# Reading a nanobody interface on an ACB domain

Our target is an ACB domain-containing protein, named for the acyl-CoA-binding fold, a small bundle of helices. The sequence here may be just one domain of it. The site spans two helical stretches and an adjoining loop, and the binder is a nanobody that reaches it through its CDR1, CDR2 and CDR3 loops.

Target sequence: MSLDNRFQKVADEIRRLKTKPDDEDLLEIYGLYKQATMGDINRDRSLLSIEDLKGRAKWEAWHLMKGIKQDEAKEQYIYKAQKLIEEIGLK

Starting nanobody: EVQLVESGGGLVQPGGSLRLSCVGSGRGFTLHIMGWYRQAPGQEPEFLARILPYGGTEYADSVKGRFTISRDLAKSTVYLQMDYLKPEDTAVYYCNADRVFYDDEAWGQGTQVTVSS

Here is the predicted structure of the unmutated complex.
Amino acid sequence: MSLDNRFQKVADEIRRLKTKPDDEDLLEIYGLYKQATMGDINRDRSLLSIEDLKGRAKWEAWHLMKGIKQDEAKEQYIYKAQKLIEEIGLK
Amino acid sequence: EVQLVESGGGLVQPGGSLRLSCVGSGRGFTLHIMGWYRQAPGQEPEFLARILPYGGTEYADSVKGRFTISRDLAKSTVYLQMDYLKPEDTAVYYCNADRVFYDDEAWGQGTQVTVSS
Repeated sequence: MSLDNRFQKVADEIRRLKTKPDDEDLLEIYGLYKQATMGDINRDRSLLSIEDLKGRAKWEAWHLMKGIKQDEAKEQYIYKAQKLIEEIGLK
Repeated sequence: EVQLVESGGGLVQPGGSLRLSCVGSGRGFTLHIMGWYRQAPGQEPEFLARILPYGGTEYADSVKGRFTISRDLAKSTVYLQMDYLKPEDTAVYYCNADRVFYDDEAWGQGTQVTVSS
């Protein structure tokens, strides 16, 4: 199965976790997903409203991944997602 | 889920300093969006400072340069260092925690800060 197919498979499966993961896991998964699909962050944090607290936190999670190549981010996402699936289980 | 306990309030002279502490409990506390607010009697709560899950900080203009928010992950504690205090800083100070992916906001009970001669 191709890297892109493996990536999409676990991305679909993550939506079917039996329980919702903690924010620590979700922030990492979010950052890796954005890096994998869009590459390095291309938005300035100052463009976000100061009242958009959750958007600013998500920006940080993506920014943390800066410099990771998209295919590498896909592999890291697959690894992290598979660990969550093993720990939590699917519906 | 998350419980927050503020401490470090008290009486201080104008120009003085105080350090407030907010100790949290509960899973994932240190990766929450953490903030400090204050409320004087008869007033709406005022945002002061926040620290984002990965360390970004933001301040209200009214306290920028005088207040500093920080975090000690090992102690599950968020701090507000308050310098050059003024009588208008007199208020009850509240710690707040919110999650990025869930609506699970928590507030502490508050700590009184009084700036007076």

All structures and binding effects here are computed, and none has been measured. Numbering runs sequentially along each chain, without an antibody scheme.

On the target, loop residues K20, P21 and D22 lead into a helical stretch bearing D23, E24, L26, L27, E28 and Y30. The other stretch presents L53, K54, R56, A57, K58, E60, A61 and L64. Every substitution is in the nanobody, and each candidate is built from and compared with the current lead, at first the starting design.

## R50Y, L52V and V100E

Q: In CDR2, R50 hydrogen-bonds to the target's I50 backbone and touches its L53, while L52 meets target R56 and E60. In CDR3, V100 packs against target L27, A57 and K58, its backbone bonding to D23. Do R50Y, L52V and V100E favour or disfavour binding?

A: They are predicted to disfavour it, so we keep the starting design. No reliable pose emerges. Placing a charge against leucine and alanine may be costly, but we cannot separate V100E from its companions.

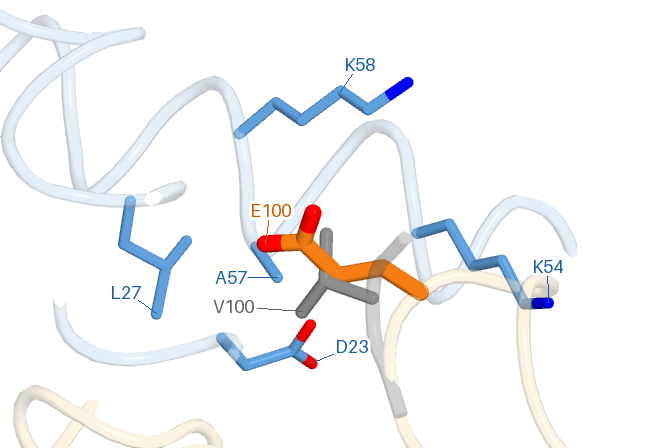
V100E overlaid on the earlier pose near target D23, L27, A57 and K58, with the old side chain gray, the new one orange and target residues blue. Throughout, dashed lines are the polar contacts of just the one model drawn; the text goes by what most predictions agree on, which may be fewer bonds.

## T30R and L52F

Q: T30 in CDR1 has no lasting contact, and L52 rests on target R56 and E60. If we make T30R and L52F, do we lose affinity?

A: No, we are predicted to gain it, and this becomes the current lead. R30 forms a salt bridge with target E24, and the larger F52 adds target L53 and A57 to its contacts. Charge pairing and broader packing plausibly outweigh the losses: binder R50's hydrogen bond and binder E58's packing on target I50 and R56.

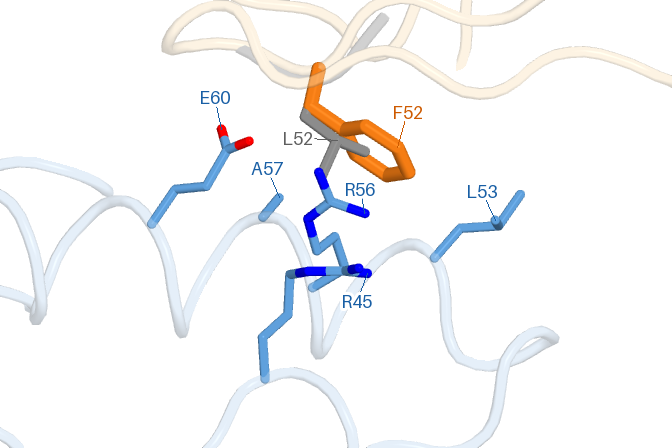
L52F beside target L53, R56, A57 and E60.

## T57N and F101L

Q: T57 in CDR2 only grazes target R56. F101 in CDR3 nestles among target D23, L26, L27, Y30 and K58. Do T57N and F101L make a better binder?

A: No, a much worse one is predicted, with no dependable pose. Leucine may fill the ring's space poorly, though T57N could contribute.

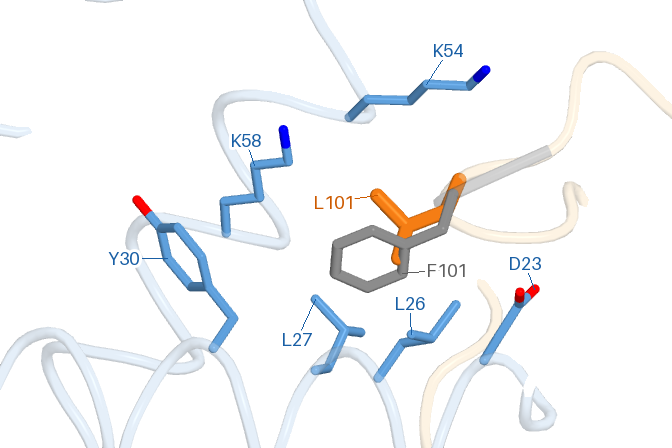
F101L among target D23, L26, L27, Y30 and K58.

## L31F, R99G and Y102F

Q: L31 in CDR1 touches target E24 and L27. In CDR3, R99 makes a backbone hydrogen bond to target K54. So does Y102, which also contacts target K20, D23 and L26 and bonds to the P21 backbone. How do L31F, R99G and Y102F affect binding?

A: They favour it in the prediction, and all are carried into the current lead. F31 extends to target D23, while G99 makes little contact. F102 loses the P21 bond, keeps the K54 bond and lies on target K20, D22 and D23.

Elsewhere, binder H32 gains a hydrogen bond to target D23, V100 packs on that same residue, and binder D98 pairs with target K54. Glycine may let the loop settle closer, but no single substitution can claim the gain.

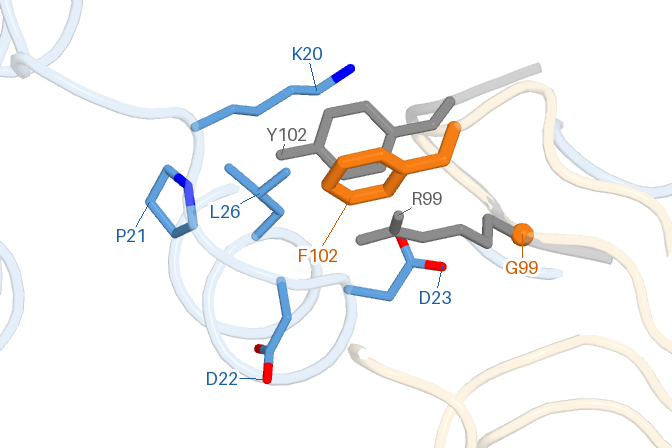
Y102F and R99G with target K20, P21, D22, D23 and L26.

## F31L and D103G

Q: F31 covers target D23, E24 and L27, and D103 in CDR3 forms a salt bridge with target K54. Do F31L and D103G cost us affinity?

A: Yes, predicted affinity falls sharply, and the pose becomes uncertain. Earlier leads docked with L31, so suspicion falls more on removing the acid that pairs with K54.

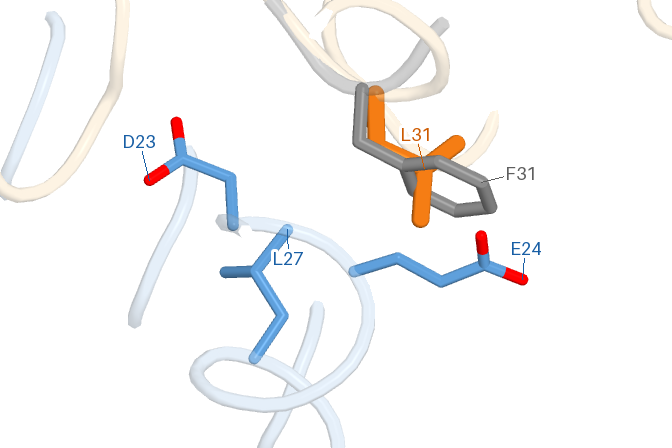
F31L next to target D23, E24 and L27.

## F31M, H32V and F52V

Q: In CDR1, F31 lies on target D23, E24 and L27, and H32 hydrogen-bonds to D23. F52 spans target L53, R56, A57 and E60. Do F31M, H32V and F52V improve the binder?

A: No, it is predicted to be far worse, without a credible pose. Valine cannot make histidine's side-chain hydrogen bond, and the loss of both phenyl rings probably thins the packing.

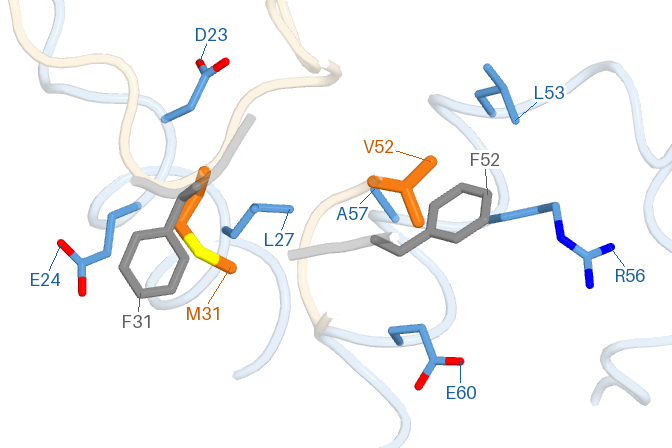
F31M and F52V with target D23, E24, L27, L53, R56, A57 and E60.

## G28N and Y54D

Q: G28 in CDR1 brushes target D22 and D23. Y54 in CDR2 packs against target L27, E60, A61 and L64. Do G28N and Y54D help or hinder binding?

A: They are predicted to hinder it greatly, leaving no trustworthy pose. Aspartate would bring a short, negative side chain to a largely nonpolar patch flanked by glutamates. Losing glycine's flexibility might matter too.

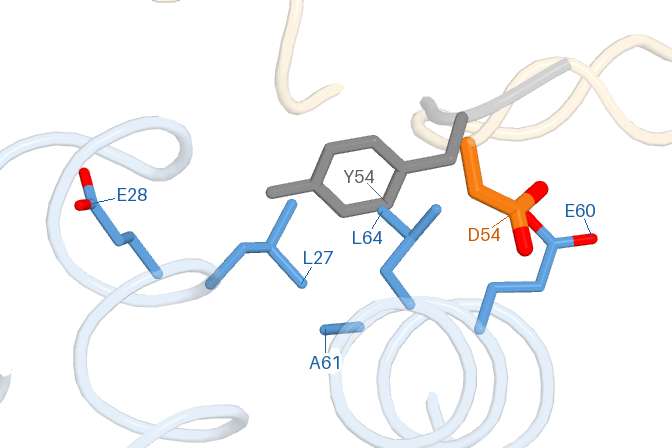
Y54D overlaid on the earlier pose near target L27, E28, E60, A61 and L64.

## F101Y and D103G

Q: F101 sits against target L26, L27, Y30 and K58, with backbone bonds to K20 and D23. D103 pairs with target K54. If we make F101Y and D103G, does affinity drop?

A: Yes, steeply in the model, and the docking is unresolved. The added hydroxyl may not fit, but D103G has already featured in a large loss, so tyrosine's own effect is unknown.

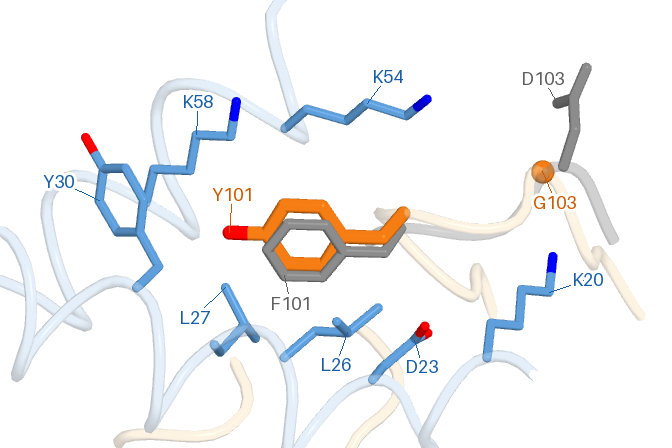
F101Y and D103G with target L26, L27, Y30, K54 and K58.

## G28T, P53L and F102Y

Q: G28 skims target D22 and D23, while P53 in CDR2 touches target L27 and A57. F102 lies on target K20, D22 and D23, its backbone bonding to K54. Do G28T, P53L and F102Y give a better binder?

A: No, the prediction is much worse, with no settled pose. Earlier leads accommodated Y102, so replacing glycine and proline, which both shape loops, seems the likelier cause.

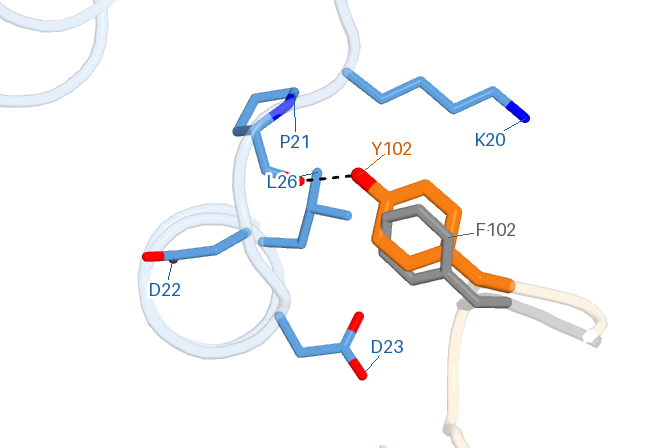
F102Y beside target K20, P21, D22, D23 and L26.

## R27E and Y54H

Q: R27 in CDR1 hydrogen-bonds to the target's K20 backbone, and Y54 covers target L27, E60, A61 and L64. What do R27E and Y54H do to binding?

A: They strongly disfavour predicted binding, and no convincing pose appears. Glutamate cannot donate arginine's hydrogen bond and may be repelled by target D22 and D23. Histidine offers a smaller, more polar ring than tyrosine.

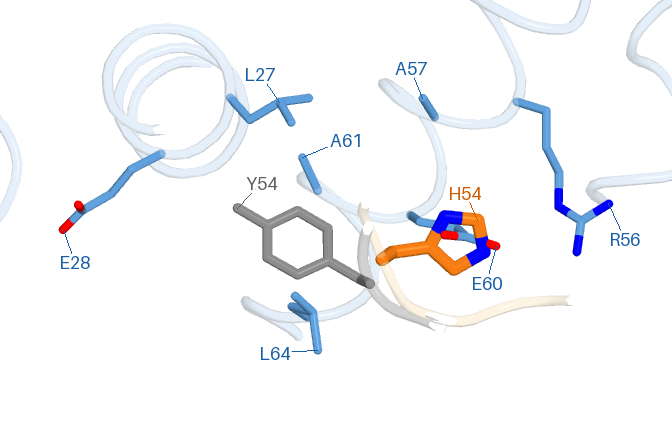
Y54H overlaid on the earlier pose near target L27, E60, A61 and L64.

## R30T and G56D

Q: R30 pairs with target E24, while G56 in CDR2 only just reaches target R56 and E60. Do we lose affinity with R30T and G56D?

A: Yes, predicted affinity falls, so the current lead stays. D56 forms salt bridges with target R45 and R56 and a backbone bond to E60. However, T30 has no stable contact, and binder F52 leaves target E60. The new charge pairs apparently do not repay those losses.

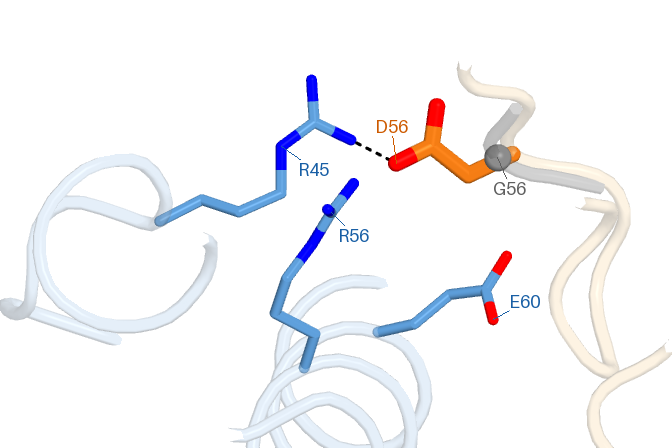
G56D with target R45, R56 and E60.

## D98S and D103E

Q: Both D98 and D103 in CDR3 form salt bridges with target K54. Do D98S and D103E make this a better binder?

A: No, a worse one by prediction. E103 keeps its bridge, but S98 disengages. Binder F101 gains packing on target D23, while binder H32, I33 and F52 lose contact with target D23, K54 and E60, respectively. The original aspartates may help position the neighbouring loops.

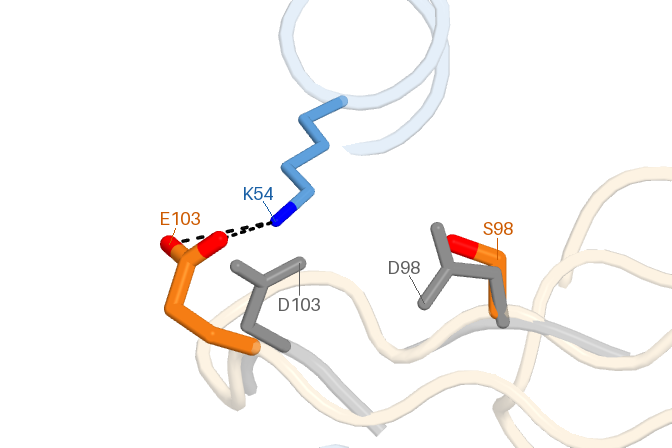
D103E and D98S around target K54.

## F52L, Y54Q and F102T

Q: F52 rests on target L53, R56, A57 and E60, and Y54 on target L27, E60, A61 and L64. F102 covers target K20, D22 and D23, with a backbone bond to K54. Do F52L, Y54Q and F102T favour binding?

A: They are computed to disfavour it heavily, with no reliable placement. Removing these rings together probably gives up too much packing surface.

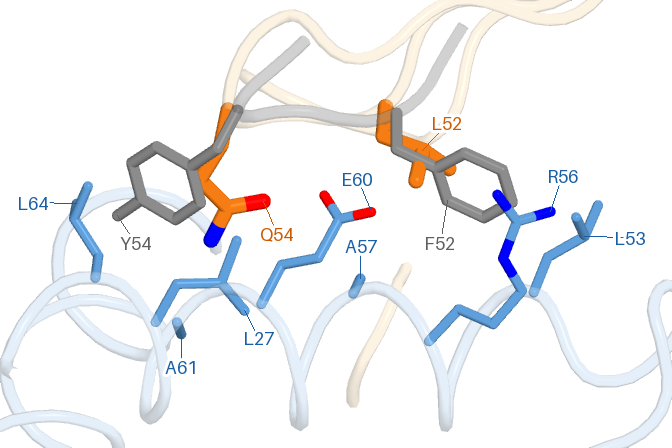
Y54Q and F52L with target L27, L53, R56, A57, E60, A61 and L64.

## F52L and F102R

Q: Again, F52 spans target L53, R56, A57 and E60, and F102 lies along target K20, D22 and D23, bonded to K54. Do F52L and F102R cost affinity?

A: Yes, it is predicted to fall, although a pose survives. L52 reaches only target R56 and E60. R102 hydrogen-bonds to the target's K20 and P21 backbone, packs on D22 and D23, and moves its own backbone bond to D23.

Binder V100 trades packing on target D23 for K54, F101 picks up D23, and H32 loses its hydrogen bond. Arginine seems able to engage this loop, but perhaps cannot offset the reduced packing at binder position 52.

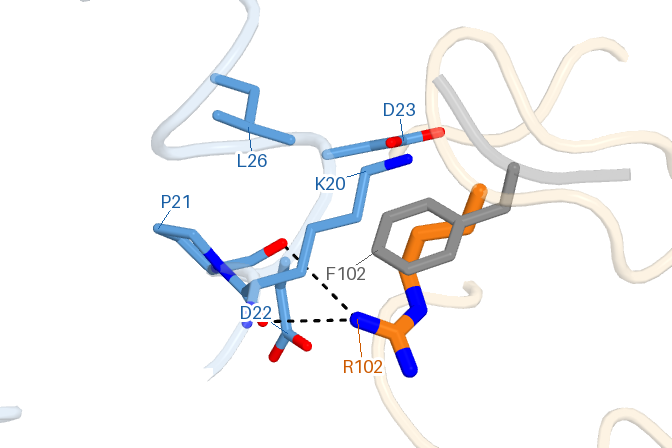
F102R beside target K20, P21, D22 and D23.

## R50E and F102Y

Q: R50 touches target L53, and F102 meets target K20, D22, D23 and K54. Do R50E and F102Y make a better binder?

A: No, a far worse one is expected, with no secure pose. Since Y102 has docked before, the charge reversal is the stronger suspect. R50's modest contact does not explain so large a loss.

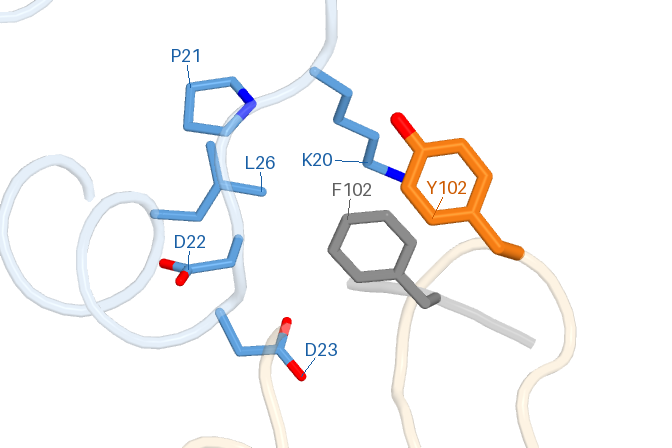
F102Y overlaid on the earlier pose near target K20, P21, D22 and D23.

## R27N, F31Y and F101I

Q: R27 bonds to the target's K20 backbone, and F31 covers target D23, E24 and L27. F101 packs on target L26, L27, Y30 and K58, with backbone bonds to K20 and D23. Do R27N, F31Y and F101I favour or disfavour binding?

A: They disfavour it greatly in the model, and the pose is in doubt. Isoleucine, like leucine, may be a poor substitute for a flat ring, though either CDR1 substitution could share the blame.

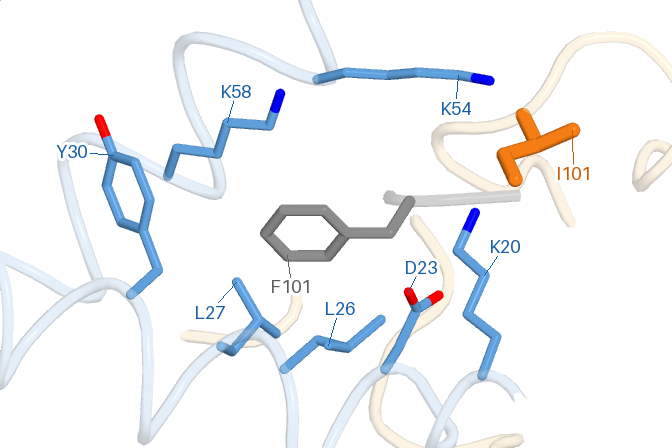
F101I overlaid on the earlier pose among target L26, L27, Y30 and K58.

## F52S and V100M

Q: F52 covers target L53, R56, A57 and E60. V100 fits among target D23, L27, A57 and K58, its backbone bonding to D23. If we make F52S and V100M, do we lose affinity?

A: Yes, a large loss is predicted, with no dependable docking. Serine offers little packing surface, and methionine may be too long for valine's niche between the helices.

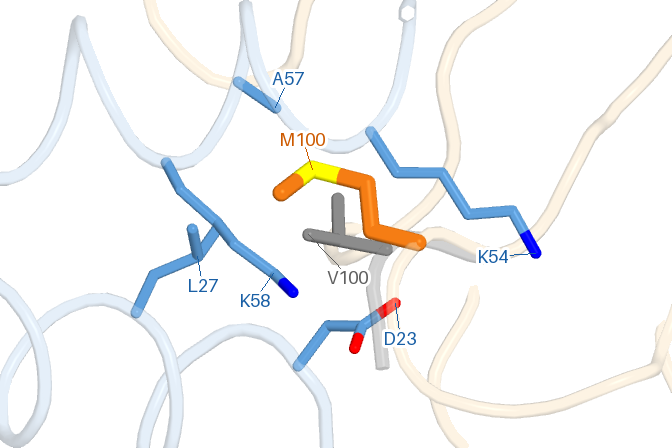
V100M overlaid on the earlier pose among target D23, L27, A57 and K58.

## Y54R and F101E

Q: Y54 lies on target L27, E60, A61 and L64. F101 lies on target L26, L27, Y30 and K58 and makes backbone bonds to K20 and D23. Do Y54R and F101E improve the binder?

A: No, it is predicted to be much worse and lacks a credible pose. Opposite charges lie near both positions, but these patches probably need nonpolar cover more than new ion pairs.

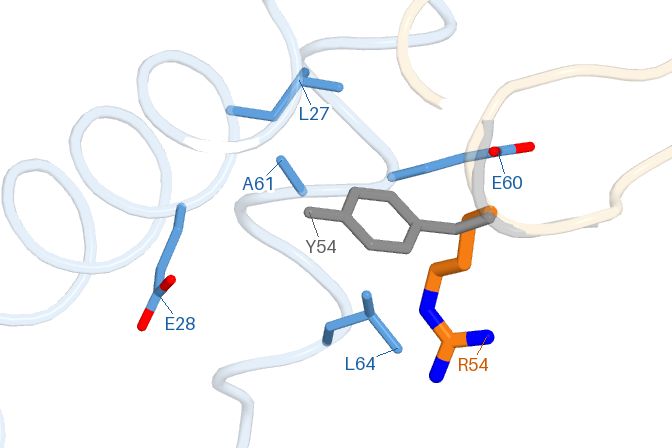
Y54R overlaid on the earlier pose near target L27, E28, E60, A61 and L64.

## M34V and E58D

Q: M34 in CDR1 makes no sustained contact, and E58 in CDR2 forms a salt bridge with target R56. How do M34V and E58D affect binding?

A: They favour predicted binding, and this becomes the current lead. V34 stays off the target, D58 keeps the bridge, and binder Y54 loses its packing on target E60. These contacts do not explain the gain. A less flexible acid or altered packing beneath CDR1 might contribute.

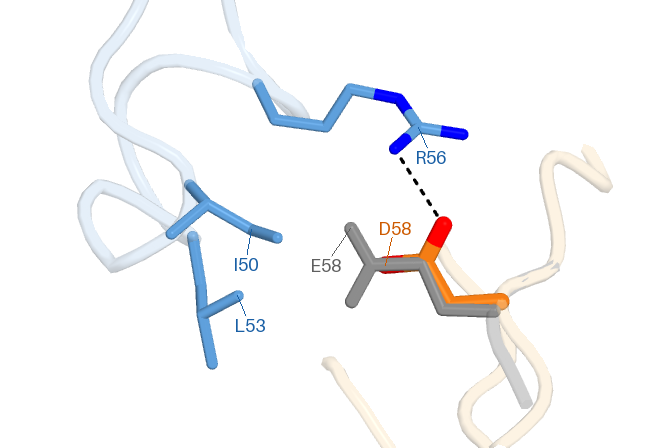
E58D near target I50, L53 and R56.

## What this target wants

That candidate is the best overall, carrying T30R, L31F, M34V, L52F, E58D, R99G and Y102F. It is predicted to bind far better than the starting design, with a confidently modelled interface.

Final nanobody: EVQLVESGGGLVQPGGSLRLSCVGSGRGFRFHIVGWYRQAPGQEPEFLARIFPYGGTDYADSVKGRFTISRDLAKSTVYLQMDYLKPEDTAVYYCNADGVFFDDEAWGQGTQVTVSS

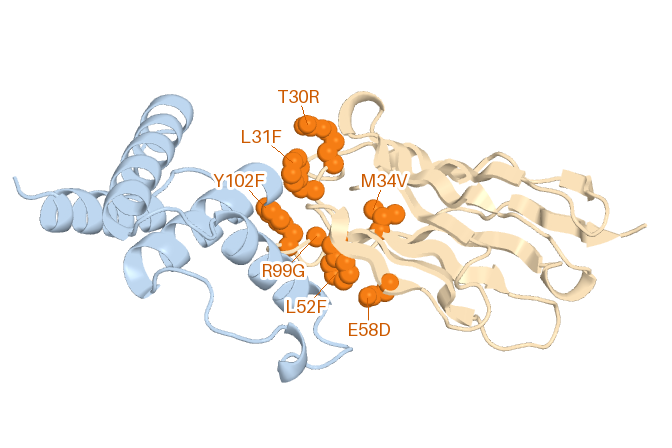
The final complex, with the target pale blue, the binder pale orange and side chains that differ from the start as orange spheres.

The predictions favour an aromatic, nonpolar centre. Binder F31, Y54 and F101 surround target L27, with Y54 extending to A61 and L64, and F101 to L26 and Y30. Binder F52 covers target L53 through E60, F102 lines the target's K20 loop, and compact I33, P53 and V100 fill in around target A57.

Around that centre they favour matched polar partners: binder R30 for target E24, R27 for the K20 backbone, H32 for D23, D58 for R56, and D98 and D103 for K54. Binder R50 is also worth keeping, as both candidates replacing it fare worse.

They argue against shrinking the central rings, putting charges at binder positions 54, 100 or 101, and stripping the acids that face target K54. Because substitutions always come in groups here, each preference remains an inference.